User: The target is an FHA domain-containing protein from Drosophilinae: MASLTIKGLPTQVMHTYQVLRIGSDVNDKTLTFCLNDKSIDKLHATLTRYEKGLFLVNESRHGSVSVNGKKVGGPVHITYRDTYRGCVRLRFGHTEALLRVSGSLTG

The starting binder is a nanobody: QLQLVESGGGLVQAGGSMRLSCAASGSISGYTMGWHRQAPGKQRELVAAIFYRGTVYDDSVKGRFTISRDNTKNTVYLQMNSLKVEDTAVYYCARFGGALDPRAAYWGQGTQVTVSS

Co-folded model of the target and the binder:
Amino acid sequence: MASLTIKGLPTQVMHTYQVLRIGSDVNDKTLTFCLNDKSIDKLHATLTRYEKGLFLVNESRHGSVSVNGKKVGGPVHITYRDTYRGCVRLRFGHTEALLRVSGSLTG
Amino acid sequence: QLQLVESGGGLVQAGGSMRLSCAASGSISGYTMGWHRQAPGKQRELVAAIFYRGTVYDDSVKGRFTISRDNTKNTVYLQMNSLKVEDTAVYYCARFGGALDPRAAYWGQGTQVTVSS
Repeated sequence: MASLTIKGLPTQVMHTYQVLRIGSDVNDKTLTFCLNDKSIDKLHATLTRYEKGLFLVNESRHGSVSVNGKKVGGPVHITYRDTYRGCVRLRFGHTEALLRVSGSLTG
Repeated sequence: QLQLVESGGGLVQAGGSMRLSCAASGSISGYTMGWHRQAPGKQRELVAAIFYRGTVYDDSVKGRFTISRDNTKNTVYLQMNSLKVEDTAVYYCARFGGALDPRAAYWGQGTQVTVSS
């Protein structure tokens, strides 16, 4: 199982092949999380669940995305191996998020 | 209902090249698109995916395959170079689910690629 939690917002449980879109563009109805944070680009990041894990992609022009405290510049694979106690710490600009991943990523 | 139709498959000699196309019946703009493949007796596996700004590839195809898209034609492409016999499979185009329809992954019917030695 995989889910993403951003403080103050409902947790999003992810289906296989679901894409979560994180951004700040209030006019983009396809955003899963629309954040009012100056450090968040209009479309900042996508998180995609697939058979063997997740893809995290920095979609921003100038923004930052971090995984467990390390900034990433391009697409990264996140698997169970990246977890600590079932969780991966994500940061979009200055906004923190918690990705929960069960061992097999079964739905 | 979105339909995806793959084309461009066929027989090719090892070391050769081939380009697959995936035509969508509706807009693909803003969606993550992917190519998967299934060899005989194996599970379907992701080959490549294309996002708004980035792409990902299975390690077995990095440097040889390139995914691209033309949103004005609602078409996704897979350029396959330096083909190997182990690339033989049925190749499927997919559109991943979005925020408004998170359960709806759409799949094409597939196109056969056969690489002969």

Where do they meet?

Advisor: The binder's CDR3 runs along the target strand carrying Y17 and V19, while CDR2 and the framework cover target Y50, F55, E59 and P75. Numbering is sequential along each chain, with no antibody scheme. All structures and binding effects here are computed, and none is measured.

User: What does G98N/D101E do?

Advisor: In CDR3, G98 grazes target V19 and D101 has no steady partner. Predicted affinity is higher, making this mutant the best design so far. N98 and binder L100 now rest on target T30, while E101 stays free. The added packing may help, though the mutations are not tested separately.

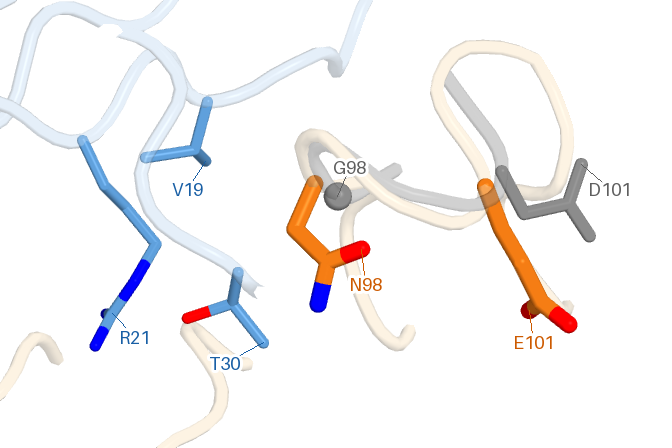
G98N/D101E near target V19, R21 and T30, with old side chains gray, new ones orange and target residues blue. These views use one predicted model apiece and draw its polar contacts as dashes; the discussion ignores those that don't recur across predictions.

User: Building on that, what about T55V/G97L?

Advisor: T55 in CDR2 brushes target P75, and G97 in CDR3 forms backbone hydrogen bonds with target Y17 and V19. The calculation disfavors the pair. V55 adds no packing, and L97 loses the bond to Y17, suggesting disturbed strand pairing.

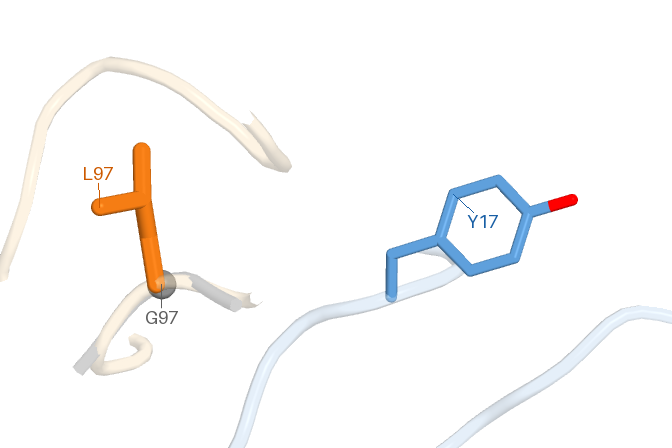
G97L beside target Y17.

User: And G97A/A99Y?

Advisor: G97 pairs with the target strand, and nearby A99 lies against target T30. Predicted affinity is much lower. A97 keeps the backbone bonds, and Y99 reaches target Q12, Q18, L31 and T32, so the contacts do not explain the drop.

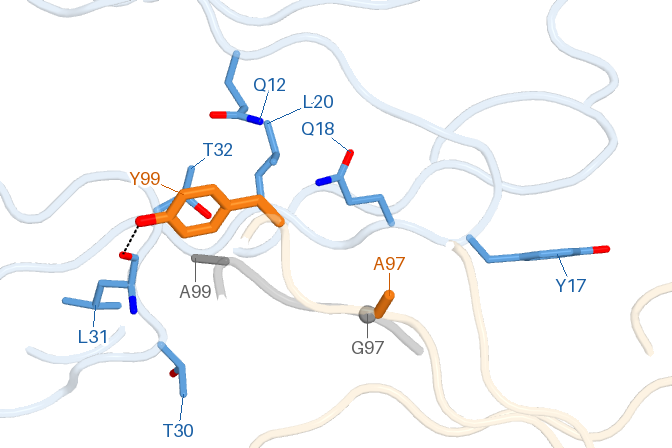
G97A/A99Y among target Q12, Y17, Q18, L31 and T32.

User: What happens with D58R?

Advisor: D58 in CDR2 forms a salt bridge with target K52. The mutation is strongly disfavored. R58 finds no steady partner, and binder L46 loses its backbone hydrogen bond to target E51. The likely cost is replacing an attraction to lysine with a like charge.

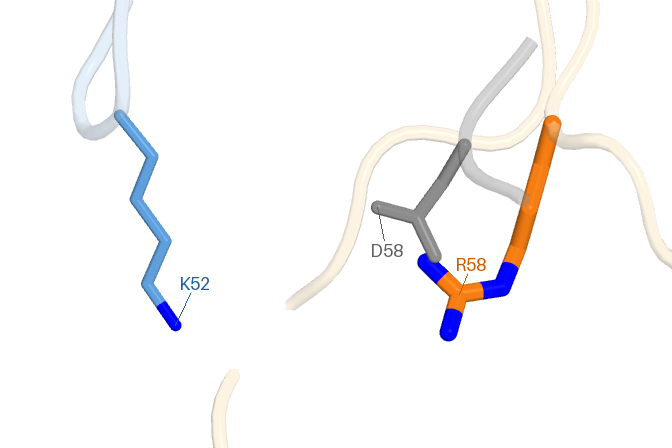
D58R beside target K52.

User: How does Y52W/G97K fare?

Advisor: Y52 in CDR2 rests on target L43, while G97 bonds to the target strand. Predicted affinity falls sharply. W52 shifts to target E59, and K97 keeps the backbone bonds while touching target Q18. Binder T32 and F51 lose contact with target V19 and T48 respectively, so the added bulk may unsettle neighboring packing.

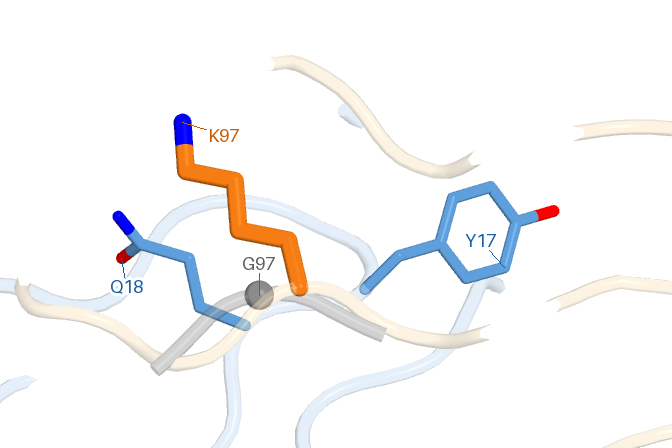
G97K beside target Y17 and Q18.

User: What about V56L?

Advisor: V56 in CDR2 sits against target F55 and P75. Leucine gives lower predicted affinity. It touches the same partners, but binder T32 and F51 again come away from target V19 and T48. This hydrophobic patch seems to suit the more compact valine.

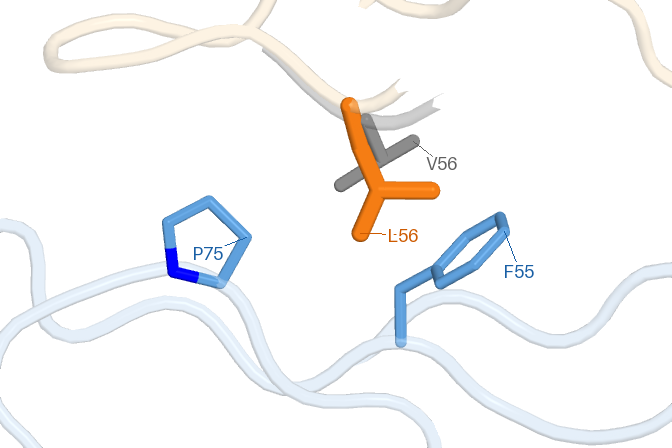
V56L against target F55 and P75.

User: And N98Y/A99F?

Advisor: Both CDR3 residues lean on target T30. This mutant is disfavored by the calculation. Y98 meets target R21 and T30, while F99 touches target Q12, L20 and T32 and bonds through its backbone to Q18 and V19. Binder L100 leaves target T30 and binder R53 leaves target R61, but the contacts give no clear explanation.

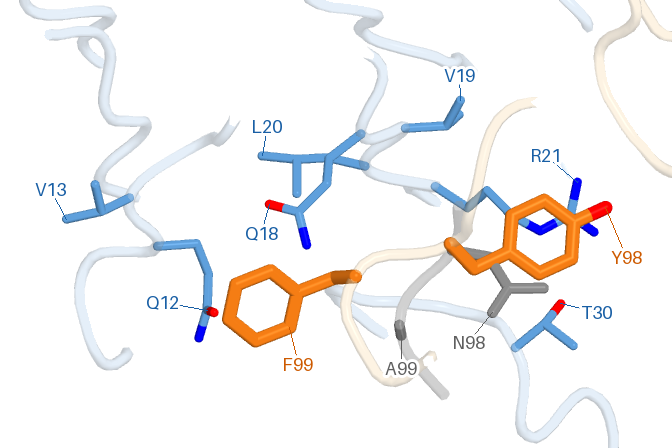
N98Y/A99F among target Q12, Q18, L20, R21 and T30.

User: What does F51W/G97I do?

Advisor: F51 in CDR2 contacts target T48 and V57, and G97 pairs with target Y17 and V19. The calculation strongly disfavors this mutant and cannot place it reliably. Crowding is plausible, since both residues grow, but there are no trustworthy new contacts to examine.

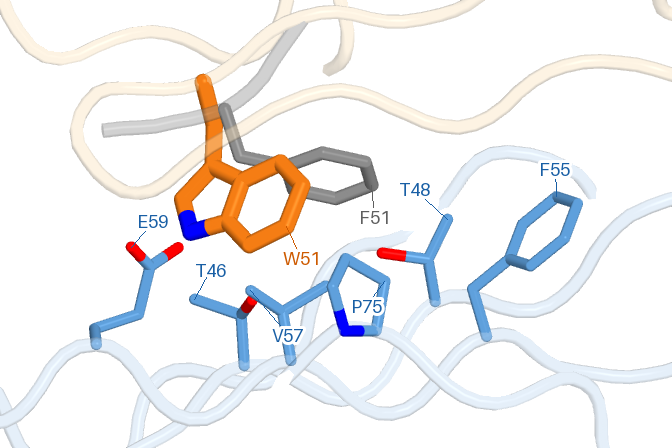
F51W laid onto the earlier design's pose, near target T48, F55 and V57.

User: How about R53Y/V56L?

Advisor: R53 in CDR2 hydrogen-bonds with target E59 and lies against the like-charged target R61; V56 touches target F55 and P75. Predicted affinity is far lower, with no dependable binding geometry. V56L alone costs less, which suggests that replacing R53 adds to the penalty.

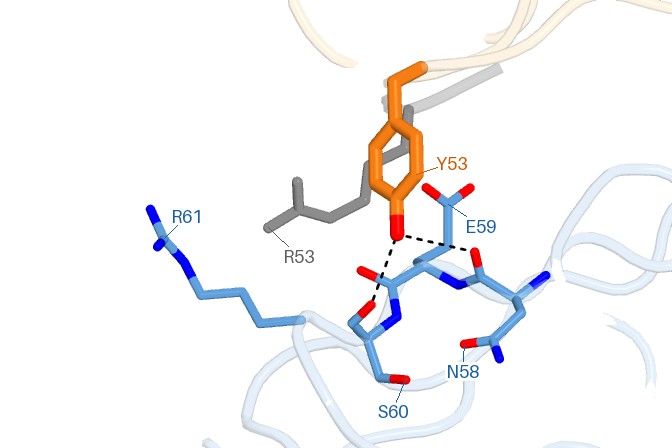
R53Y near target E59 and R61.

User: What comes of G30D/F96V?

Advisor: G30 in CDR1 skims target R21, and F96 in CDR3 nestles against target Y17, V19 and T48. The pair is heavily disfavored. D30 forms no salt bridge, V96 loses T48, and binder G97 loses its backbone bonds. The phenyl ring may help hold CDR3 against the strand.

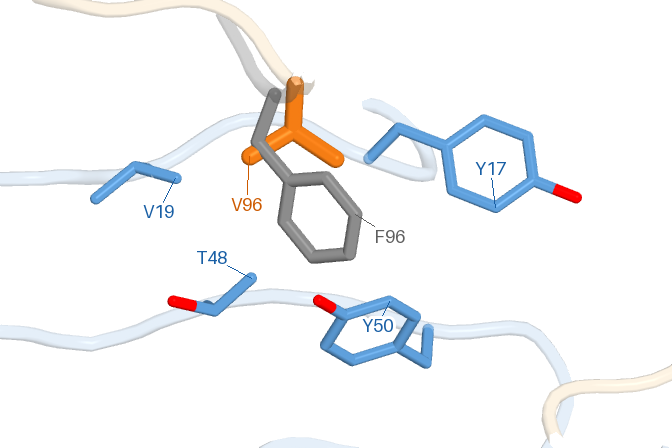
F96V among target Y17, V19, T48 and Y50.

User: And N98I/R103N?

Advisor: In CDR3, N98 touches target T30 and R103 touches target H15. Predicted affinity rises, and both mutations join the best design so far. I98 spans target R21 and T30, while N103 has no steady partner. Binder G30 and A99 gain backbone hydrogen bonds to target R21 and V19 respectively. Isoleucine may suit the nonpolar parts of R21 and T30, though R103N could also contribute.

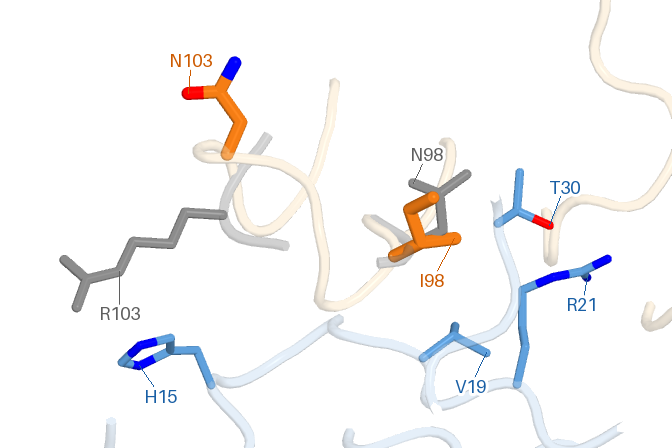
N98I/R103N near target H15, V19, R21 and T30.

User: From there, what does G30E/V56L do?

Advisor: G30 now bonds through its backbone to target R21, and V56 still meets target F55 and P75. Computed affinity drops steeply. Those contacts persist, and L56 also reaches target H77. Leucine is already disfavored on its own, but the contacts leave the size of this loss unexplained.

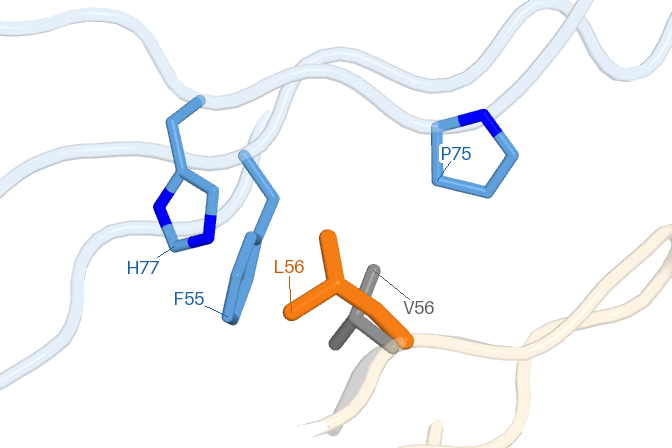
V56L near target F55, P75 and H77.

User: What about I98G/A104F?

Advisor: I98 covers target R21 and T30, while A104 in CDR3 only brushes target H15 through Q18. The result is much lower predicted affinity. F104 settles on H15 and Q18, but G98 merely grazes target V19. Losing isoleucine's packing and loosening the loop may outweigh anything the ring adds.

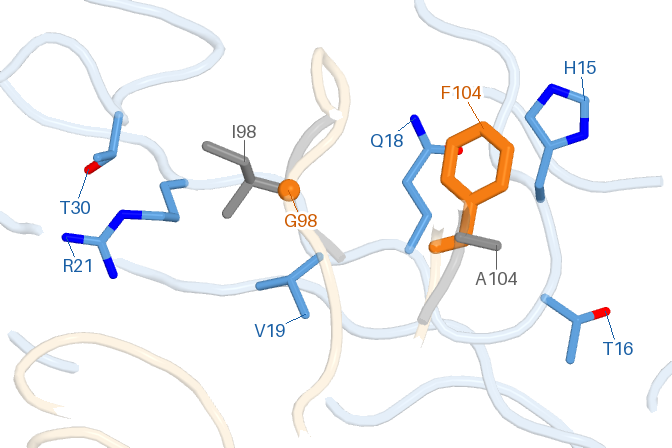
I98G/A104F near target H15, Q18, R21 and T30.

User: How does F96Y/G97T compare?

Advisor: F96 contacts target Y17, V19 and T48, next to the strand-pairing G97. The calculation disfavors the change. Both new residues keep those contacts, while binder F51 shifts from target P75 to T48. The added hydroxyls may be awkward to bury, but neither mutation is isolated.

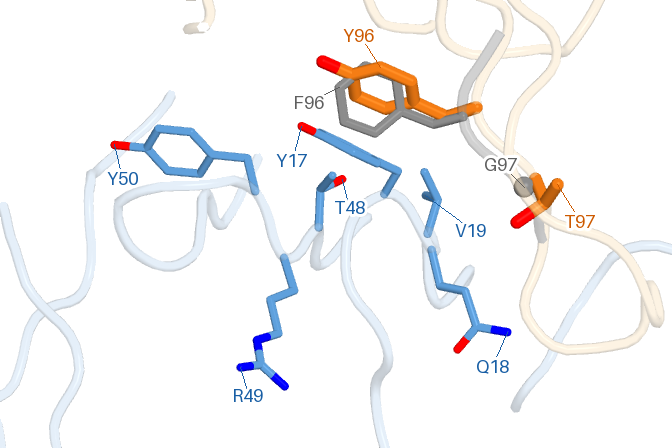
F96Y/G97T beside target Y17, V19 and T48.

User: And R53N/I98N?

Advisor: R53 hydrogen-bonds with target E59, and I98 lies across target R21 and T30. This mutant is strongly disfavored. N53 scarcely reaches target V57 through E59, N98 only skims target V19, and binder G30 loses its bond to R21. Both loops appear to lose their hold.

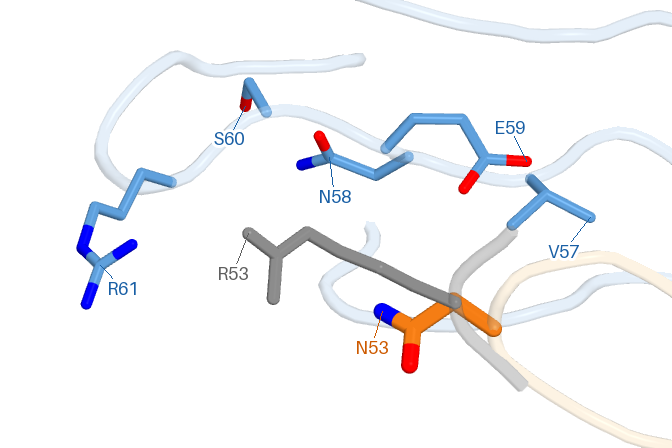
R53N near target V57, N58 and E59.

User: What does F96L do?

Advisor: F96 sits among target Y17, V19 and T48. With leucine, predicted affinity is far lower. L96 keeps V19 and meets target Y50 but loses Y17 and T48. Binder H36 also leaves Y17, and binder F51 leaves target F55 and P75. The ring's shape probably matters beyond its hydrophobicity.

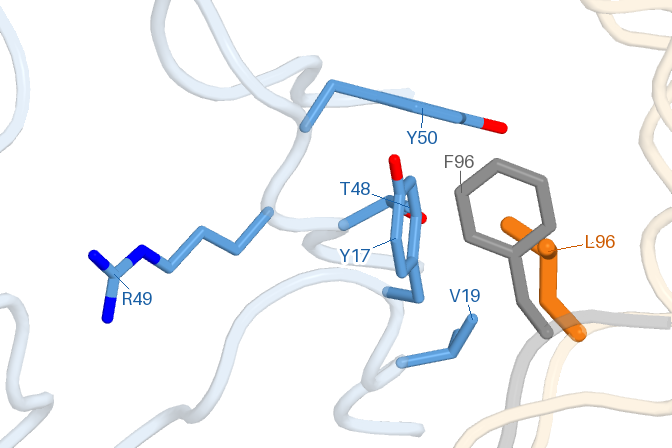
F96L among target Y17, V19, T48 and Y50.

User: What about Y52P?

Advisor: Y52 rests on target L43 and E59. Proline is favored by the calculation and enters the best design so far. P52 keeps the same partners, so contacts alone do not explain the gain. Its restricted backbone may hold CDR2 in a suitable shape.

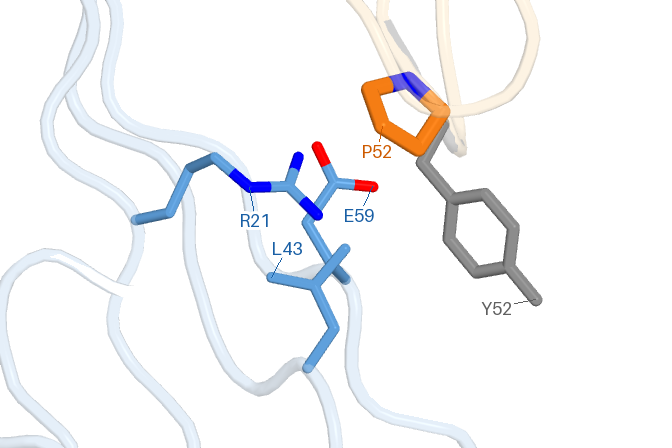
Y52P near target R21, L43 and E59.

User: And F51I/F96R?

Advisor: F51 contacts target F55, V57 and P75, and F96 contacts target Y17, V19 and T48. Predicted affinity is much lower, and the binder's placement is uncertain. Removing both rings and putting a charge into a largely nonpolar patch probably disrupts the interface.

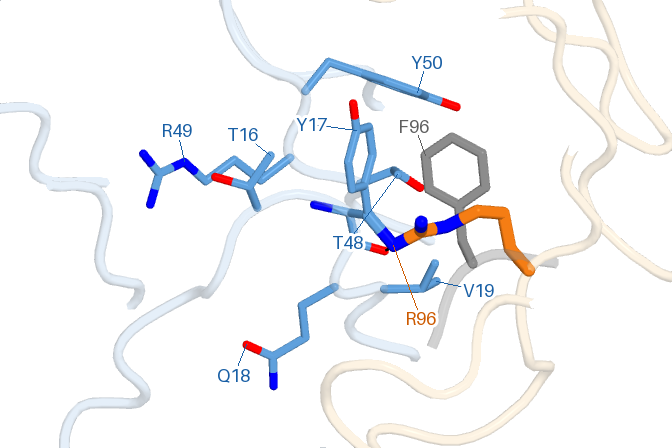
F96R near target Y17, V19, T48 and Y50.

User: Which design is best overall?

Advisor: The one carrying Y52P/G98I/D101E/R103N, with a confidently modelled interface and far higher predicted affinity than the start: QLQLVESGGGLVQAGGSMRLSCAASGSISGYTMGWHRQAPGKQRELVAAIFPRGTVYDDSVKGRFTISRDNTKNTVYLQMNSLKVEDTAVYYCARFGIALEPNAAYWGQGTQVTVSS

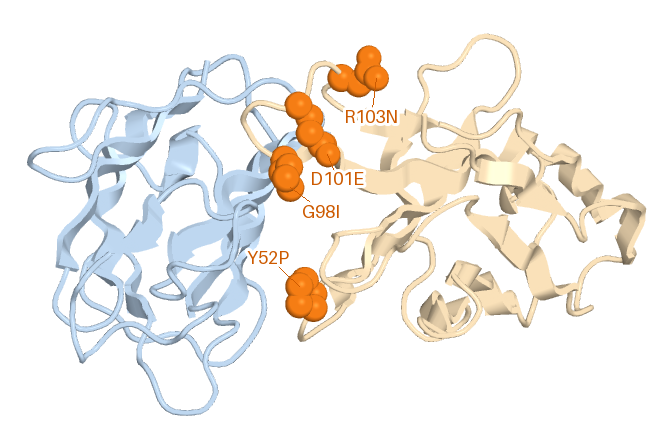
The final complex, with the target pale blue, the binder pale orange and side chains that differ from the start as orange spheres.

User: What does this target want from a binder?

Advisor: The predictions favor a CDR3 that pairs with the backbone of target Y17 and V19 through binder G97 and A99. Beside them, they favor phenylalanine at binder 96 and a hydrophobic residue such as I98 against target R21 and T30. Binder H36, A105 and W107 surround target Y17, while binder L46 covers target Y50 and F55.

In CDR2, they favor aromatic F51 and compact V56 on target F55 and P75, rigid P52 by target L43, and R53 against target E59. They also prefer aspartate to arginine at binder 58, near target K52.

The clearest mutations to avoid are F96L, D58R and V56L, each disfavored alone. Every mutant replacing binder G97 or F51 is also disfavored, although each carries another mutation. Large rings at binder 99 or 104 add contacts without raising predicted affinity in the combinations tried.